Biochemist: How does a binder hold a site that combines a positively charged loop, a strand edge and a partly greasy helix? The target is a Kocuria YgjP-like metallopeptidase domain-containing protein: MPSRRAPQPPADLPEIIVQRSARRTKTVSAHFSGDAIVLAVPQRATRAQIDHWSATLVPKVLAKRRAAESAARSRSTDTALEEMARRLSEAYLDGAARPTSVRWSTRQHSRWGSATPSTGTIRIAHRLAQAPEWVLETVVLHELVHLLEAHHNERFWSLARRHPRANDAAQFLDGVAWAESHGAGEAPRTGTEEAPRDPAH

The starting minibinder has 78 residues: MTREELIDFLEGDGEDYDIVQDVENLKDDNLLIIAFYYEDEDGNRYQAEIDMEIEYNPENDTYEAKITDIKVKKLKKR

In silico complex, binder last:
């Protein structure tokens, strides 16, 4: 019965799963699997060795994940997104696209972004905050071009494809969309044969 | 560093299989630390830690491990 919030578990220590492997003779490894840390050890590892390596490696893996999460949060502010949009407009559009606002949105479930040319507003799906920067840049550039060209015509694509990794980003996003629609951890490696949202090709 | 280079570095006697599985099961931006003891020809003992990040390479549609740090600590003699 969750009528009160449950006491927080120790918030800074994830579950640790110790996995023994008969093939390991000398190495230990640590990595996240979901929210747990997997510590893989030799089958013959003693309790003392496991305790030593756990105490050594778990804080390191956790600290590295925390730093990555902090960097992603810094990138995920509306201010950072507006700065990115300004830089992209200058680099690829000669500064011609001048949005009045660029903001993250959590309401973008079936698309990666949107632009409203009449108000100059752009919204970017918040789930892209964790995407590689070049993927995010392609989406932002795409929406910037919508402020200049209302339709996906020849002019639109000549502008939107100026990002050097535009095709790679499209394939990445097709893969993410496939994975989200199927709910499994098994996504195709390349863009699916789903109809593209943008007829870039 | 490629997966093959990591295997060569560790001189894997089957250890390469488990390390390969760790890399293949990781997703983009996933972090992996590999640690081991090492002894040189003079009997000096060391503790090594290799920090790695897994990156998706869209050109090849592959996941690749990149070494981001190596830490080696000399241990006291037995």
């Amino acid at each position: 019965m969750p009528s009160r919030r449950a006491p927080q578990p120790p918030a800074d220590l994830p579950e640790i799963i110790v996995q023994r492997s008969a093939r390991r003779t000398k190495t230990v490894s640590a990595h996240f699997s979901g929210d747990a840390i997997v510590l893989a050890v030799p089958q013959r590892a003693t309790r003392a060795q496991i305790d030593h390596w756990s105490a050594t490696l778990v804080p390191k893996v956790l600290a590295k994940r925390r730093a990555a999460e902090s960097a992603a949060r810094s990138r995920s502010t509306d201010t950072a997104l507006e700065e990115m949009a300004r830089r992209l407009s200058e680099a690829y559009l000669d500064g011609a696209a001048r949005p009045t606002s660029v903001r993250w949105s959590t309401r973008q479930h079936s698309r990666w972004g949107s632009a409203t040319p009449s108000t100059g507003t752009i919204r970017i799906a918040h789930r892209l905050a964790q995407a590689p920067e070049w993927v995010l840049e392609t989406v932002v550039l795409h929406e910037l071009v919508h402020l200049l060209e209302a339709h996906h015509n020849e002019r639109f694509w000549s502008l939107a494809r100026r990002h050097p990794r535009a095709n790679d980003a499209a394939q990445f996003l097709d893969g993410v969309a496939w994975a989200e629609s199927h709910g499994a951890g098994e996504a195709p490696r390349t863009g699916t044969e789903e109809a593209p949202r943008d007829p870039a090709h | 560093m490629t997966r093959e280079e990591l295997i060569d570095f560790l001189e894997g006697d089957g250890e390469d299989y488990d390390i390969v599985q760790d890399v293949e099961n990781l997703k983009d931006d996933n972090l992996l630390i590999i640690a081991f003891y090492y002894e040189d020809e003079d009997g000096n003992r060391y503790q090594a830690e290799i920090d790695m990040e897994i990156e998706y390479n869209p050109e090849n549609d592959t996941y690749e491990a990149k070494i981001t740090d190596i830490k080696v600590k000399k241990l006291k003699k037995r």

Structural biologist: Every structure and binding outcome here is computed, not measured. Each variant is compared with its parent, the best design so far.

Biochemist: Binder Gly14, in helix 2, grazes target Arg23. Tighter or looser after Gly14 to Ser?

Structural biologist: Neither, as predicted, so the parent stays. Serine finds no lasting partner.

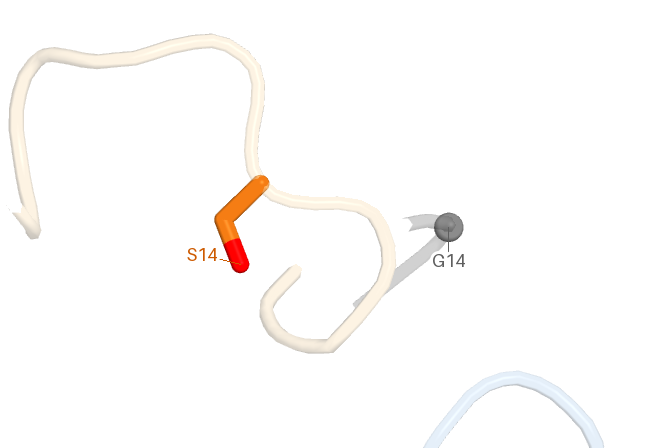
Gly14 to Ser, old side chain gray and new orange, with no target residue (blue elsewhere) near enough to draw. The close-ups each come from a single predicted structure, whose polar contacts are dashed; only those that persist from model to model count as bonds in the text.

Biochemist: Tyr37, in binder strand 1, rests on target Trp53. Does Tyr37 to Thr strengthen or weaken binding?

Structural biologist: It is predicted to strengthen it, and becomes the parent. Threonine still meets Trp53, and binder Asp18 gains a salt bridge to target Arg23, though the local contacts offer no clear explanation.

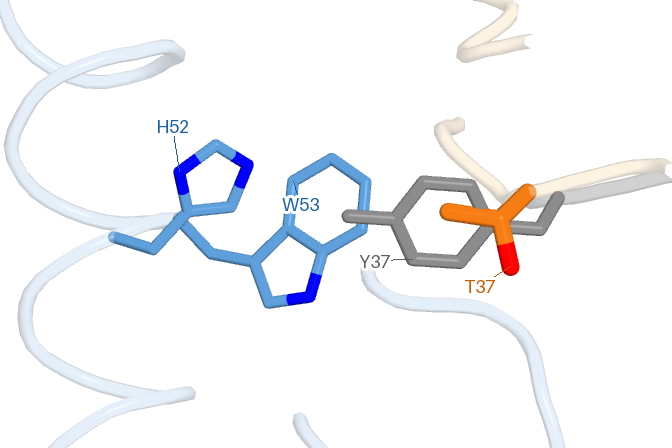
Tyr37 to Thr beside target His52 and Trp53.

Biochemist: Binder loop residue Lys27 touches target Ser33; Glu49, in strand 2, meets target Leu57 and pairs with Lys60. Better or worse with Lys27 to Gly and Glu49 to Ser?

Structural biologist: Most likely neither, so the parent stays. Gly27 loses contact, while Ser49 hydrogen-bonds to Lys60, perhaps replacing the salt bridge.

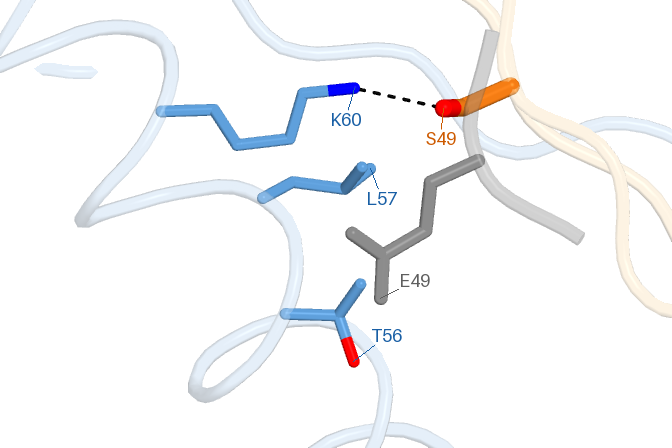
Glu49 to Ser beside target Leu57 and Lys60.

Biochemist: How would binding shift with Asp16 to Ile, Asn25 to Asp, Thr37 to Glu and Asp51 to Glu? On the target, the originals respectively hydrogen-bond to Thr25 and Lys26, brush His31, touch Trp53, and pair with Lys60 and Lys64.

Structural biologist: No shift is predicted, and none is kept. Ile16 loses the hydrogen bonds, Glu37 retains Trp53 and Glu51 retains Lys64. New packing by binder Ile19 and Val23 may compensate.

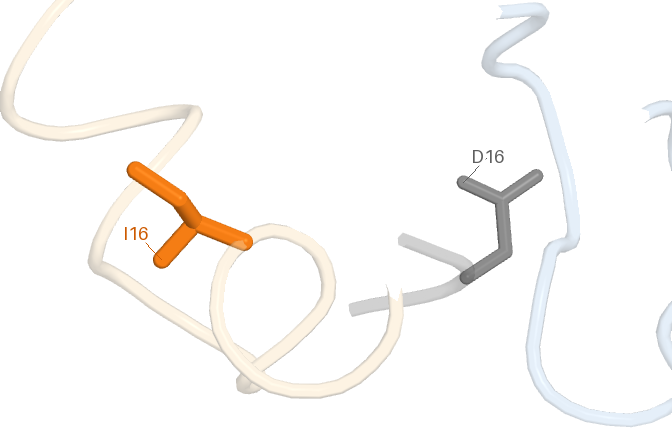
Asp16 to Ile, with no target residue near enough to draw.

Biochemist: Up, down or flat for Tyr17 to Phe, Leu32 to Ala, Ala35 to Ile and Asp51 to Gln? Tyr17 skims the target loop, Leu32 meets target His31, Ala35 faces target Trp53 and Leu57, and Asp51 pairs with both helix lysines.

Structural biologist: Far down, in the prediction, with no reliable placement. Lost packing and charge could both contribute.

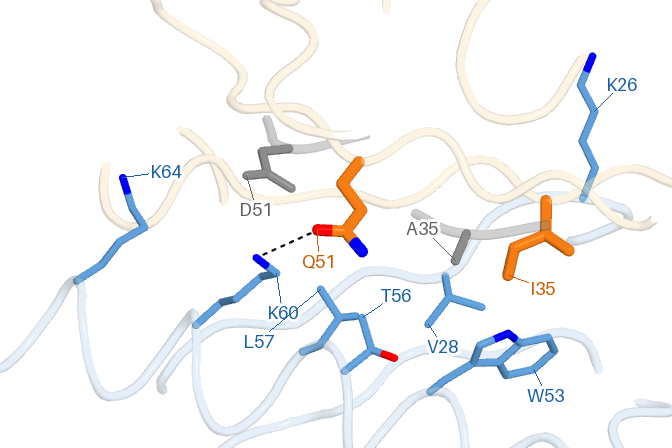
Ala35 to Ile and Asp51 to Gln near target Trp53, Leu57, Lys60 and Lys64.

Biochemist: Binder Asp18 pairs with target Arg23, Asn25 and Leu26 lie by target His31, and Ile33 lies against target Lys60 and Val61. Tighter or looser after Asp18 to Glu, Asn25 to Tyr, Leu26 to Phe and Ile33 to Phe?

Structural biologist: Much looser, as modelled, without a trustworthy complex. Three new aromatic rings may crowd the interface.

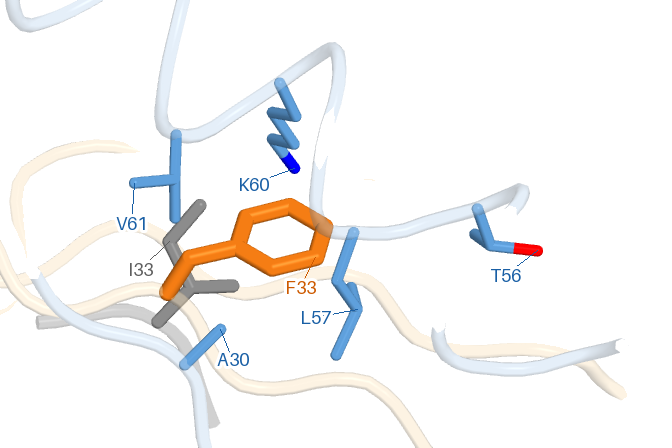
Ile33 to Phe near target Ala30, Lys60 and Val61.

Biochemist: Binder Phe36 contacts target Thr27, and Glu49 pairs with target Lys60. Do Phe36 to Lys and Glu49 to Val strengthen or weaken binding?

Structural biologist: They are predicted to weaken it, and the placement is uncertain. A more positive binder plausibly suits this basic site poorly.

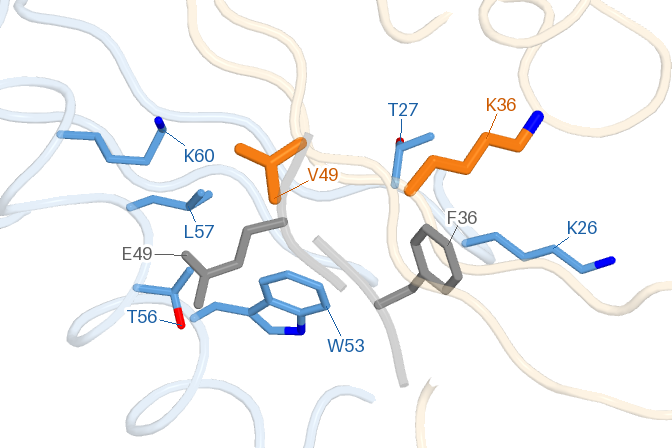
Phe36 to Lys and Glu49 to Val near target Thr27 and Lys60.

Biochemist: Better or worse with Asp18 to Glu, Lys27 to Val, Leu32 to Phe and Asp51 to Val? Their target partners are, respectively, Arg23, Ser33, His31 and the helix lysines.

Structural biologist: Much worse, most likely. No dependable complex emerges. Losing Asp51's salt bridges may matter, but that mutation isn't isolated.

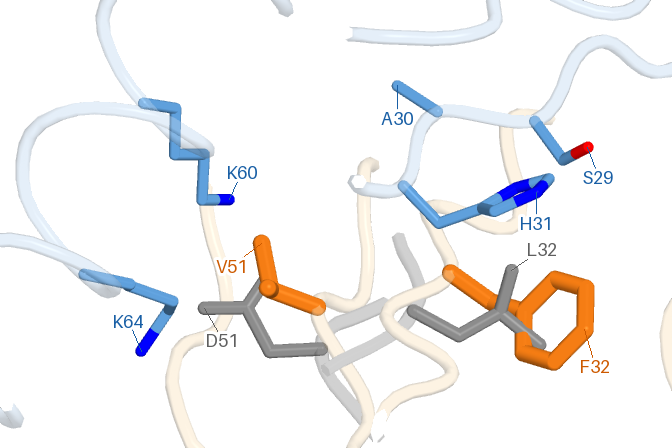
Asp51 to Val and Leu32 to Phe near target His31, Lys60 and Lys64.

Biochemist: How would binding shift with Asp16 to Leu, Asn25 to Asp, Leu26 to Asp and Gln47 to Arg? Asp16 bonds to the target loop, the next two adjoin target His31, and Gln47, in strand 2, engages target His52 and Trp53.

Structural biologist: It is expected to weaken. Arg47 keeps Trp53 but loses the His52 hydrogen bond, and the other three hold nothing steadily, which may explain it.

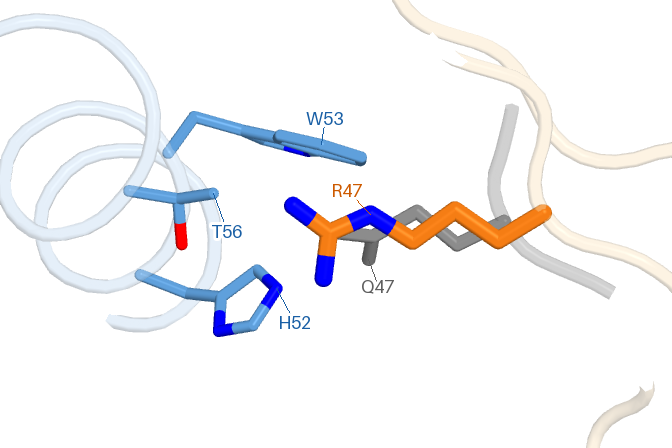
Gln47 to Arg beside target His52 and Trp53.

Biochemist: Up, down or flat for Asp28 to Glu, Leu31 to Ile, Ala35 to Leu and Thr37 to Tyr? Asp28, in a loop, has no stable partner. Along strand 1, Leu31 meets target Lys64, Ala35 target Trp53 and Leu57, and Thr37 that same tryptophan.

Structural biologist: Up, by prediction, making this the parent. Ile31 also reaches target Arg65, and Leu35 keeps Leu57. The restored Tyr37 hydrogen-bonds to Trp53 and pairs backbones with target Lys26. Longer strand pairing may help, and tyrosine's value may depend on its neighbours.

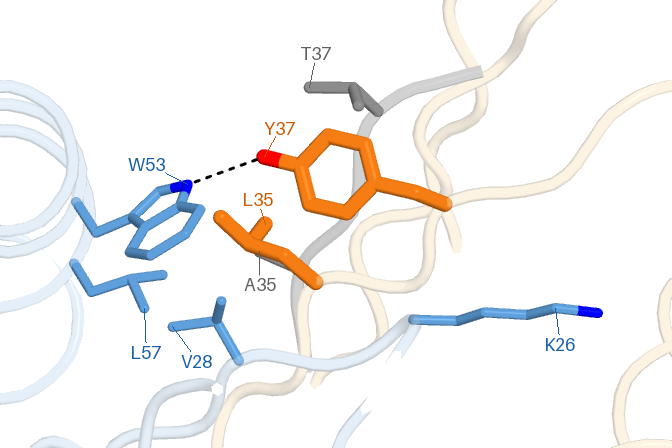
Ala35 to Leu and Thr37 to Tyr beside target Lys26, Val28, Trp53 and Leu57.

Biochemist: Binder Phe9, in helix 1, has no regular target contact; Ile33 nestles among target Leu57, Lys60, Val61 and Lys64. Tighter or looser after Phe9 to Ala and Ile33 to Asn?

Structural biologist: Far looser, computationally, with no convincing placement. Asparagine probably suits that greasy patch poorly, and losing phenylalanine might destabilize the binder's fold.

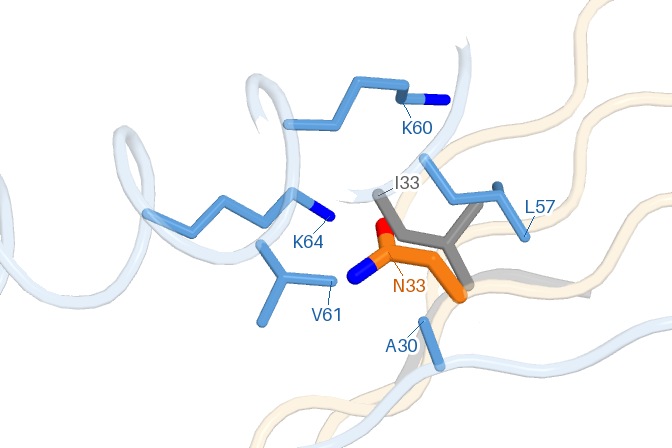
Ile33 to Asn near target Leu57 and Val61.

Biochemist: In this parent, helix 2 residues Asp16 and Ile19 only brush the target around Arg24. Do Asp16 to Val and Ile19 to Val strengthen or weaken binding?

Structural biologist: They are predicted to strengthen it greatly, and both are kept. The valines hardly touch the target, but binder Asp13 gains a salt bridge to target Lys26, and binder Glu15 adds contacts with target Arg24 and Thr25. The helix may simply sit better.

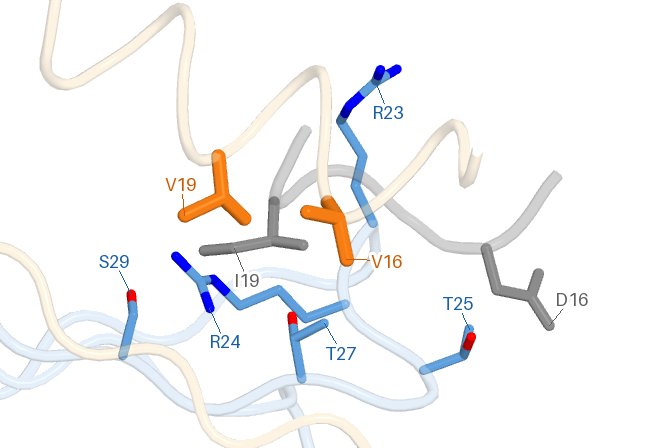
Asp16 to Val and Ile19 to Val near target Arg24, Thr27 and Ser29.

Biochemist: Better or worse with Glu15 to Asp, Leu35 to Ile, Phe36 to Lys and Asp51 to Glu? Glu15 hydrogen-bonds along target Thr25 to Thr27, Leu35 pairs backbones with target Val28, Phe36 touches target Lys26, and Asp51 pairs with target Lys64.

Structural biologist: Far worse, most likely. The binder shifts, Asp15 and Lys36 disengage, Ile35 pairs with Lys26, and Glu51 switches to target Lys60. That suggests a slipped strand register.

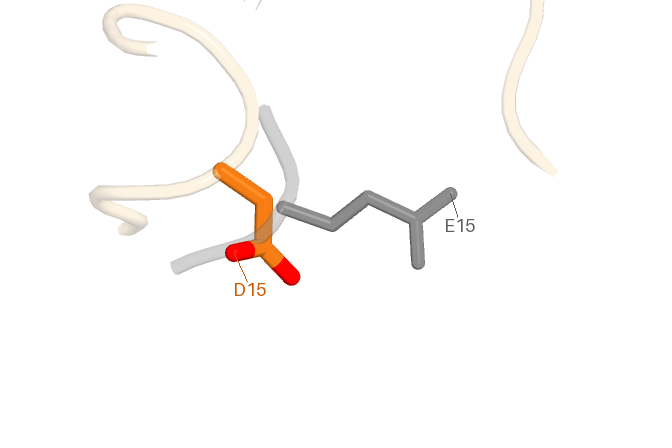
Glu15 to Asp, with no target residue near enough to draw.

Biochemist: How would binding shift with Glu15 to Asn and Ile33 to Trp, replacing residues that hold the target's loop and helix respectively?

Structural biologist: It is expected to weaken sharply. Asn15 lets go of the loop. Trp33 keeps its backbone bond to target Ala30 but loses Leu57 and Lys64. Either loss could be responsible.

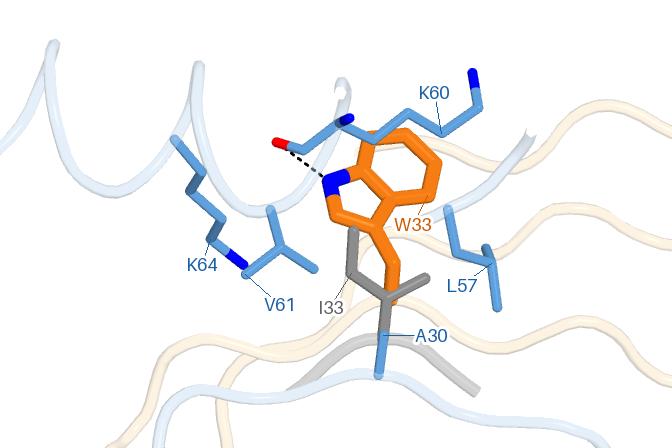
Ile33 to Trp beside target Ala30, Lys60 and Val61.

Biochemist: Up, down or flat for Glu15 to Asp alone, at that same loop?

Structural biologist: Down, as predicted. Aspartate still bonds to target Thr25 and Lys26 but loses the hydrogen bonds to Thr27. The charge is unchanged, so reach probably matters.

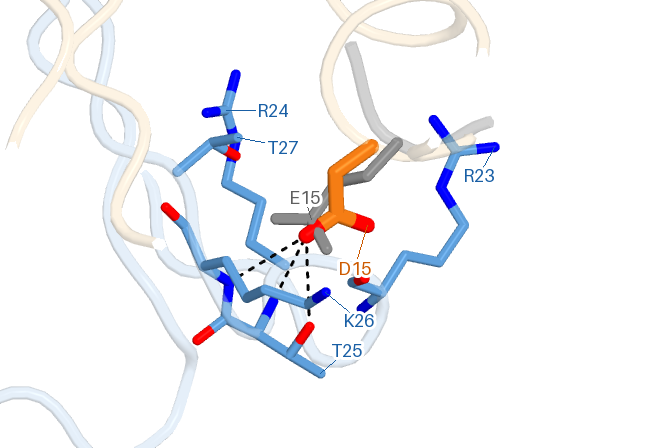
Glu15 to Asp beside target Arg23 through Thr27.

Biochemist: Binder Val23, in helix 2, touches target His31, and Ile33 pairs backbones with target Ala30. Tighter or looser after Val23 to Gly and Ile33 to Pro?

Structural biologist: Much looser, as modelled, and the binder moves. Gly23 loses contact and Pro33 only skims the target. Proline lacks a backbone amide hydrogen, which may disrupt strand pairing, while glycine may loosen the helix.

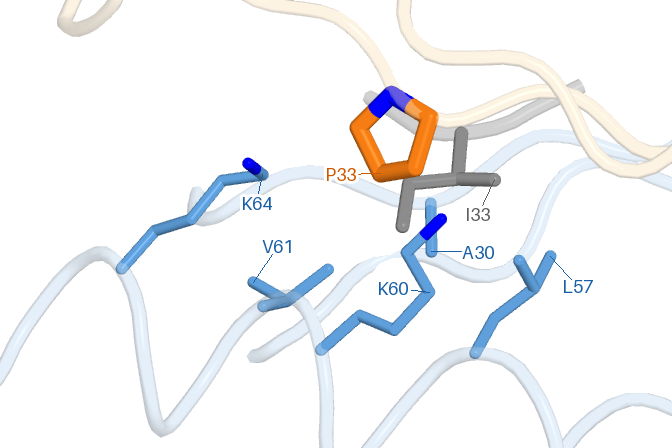
Ile33 to Pro near target Ala30, Leu57 and Val61.

Biochemist: Which design ranks highest overall?

Structural biologist: The one carrying Asp16 to Val, Ile19 to Val, Asp28 to Glu, Leu31 to Ile and Ala35 to Leu. Its interface is confidently modelled, and its predicted binding is far better than the start's: MTREELIDFLEGDGEVYDVVQDVENLKEDNILIILFYYEDEDGNRYQAEIDMEIEYNPENDTYEAKITDIKVKKLKKR

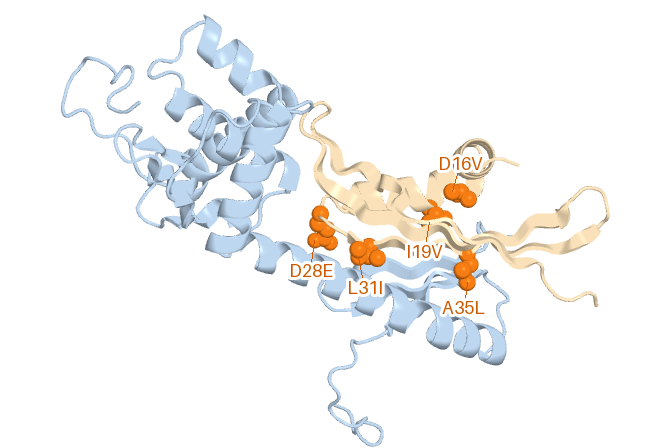
The final complex, target pale blue and binder pale orange, with side chains that differ from the start as orange spheres.

Biochemist: What does this target want from a binder?

Structural biologist: The predictions favor a strand that pairs with the target's, joining binder Ile33, Leu35 and Tyr37 to target Ala30, Val28 and Lys26. Aliphatic side chains at binder positions 31, 33 and 35 cover the target helix.

They also favor surrounding acids: Glu15, long enough to hydrogen-bond to target Thr27, Asp13 and Asp18 by the basic loop, and Glu49 and Asp51 by the helix lysines, though serine at 49 appears tolerable. Valines at 16 and 19 do well together.

They disfavor shortening Glu15. Aromatic, polar or proline replacements for Ile33, isoleucine at 35, lysine at 36 and an uncharged residue at 51 also look risky, although each appears only alongside other mutations.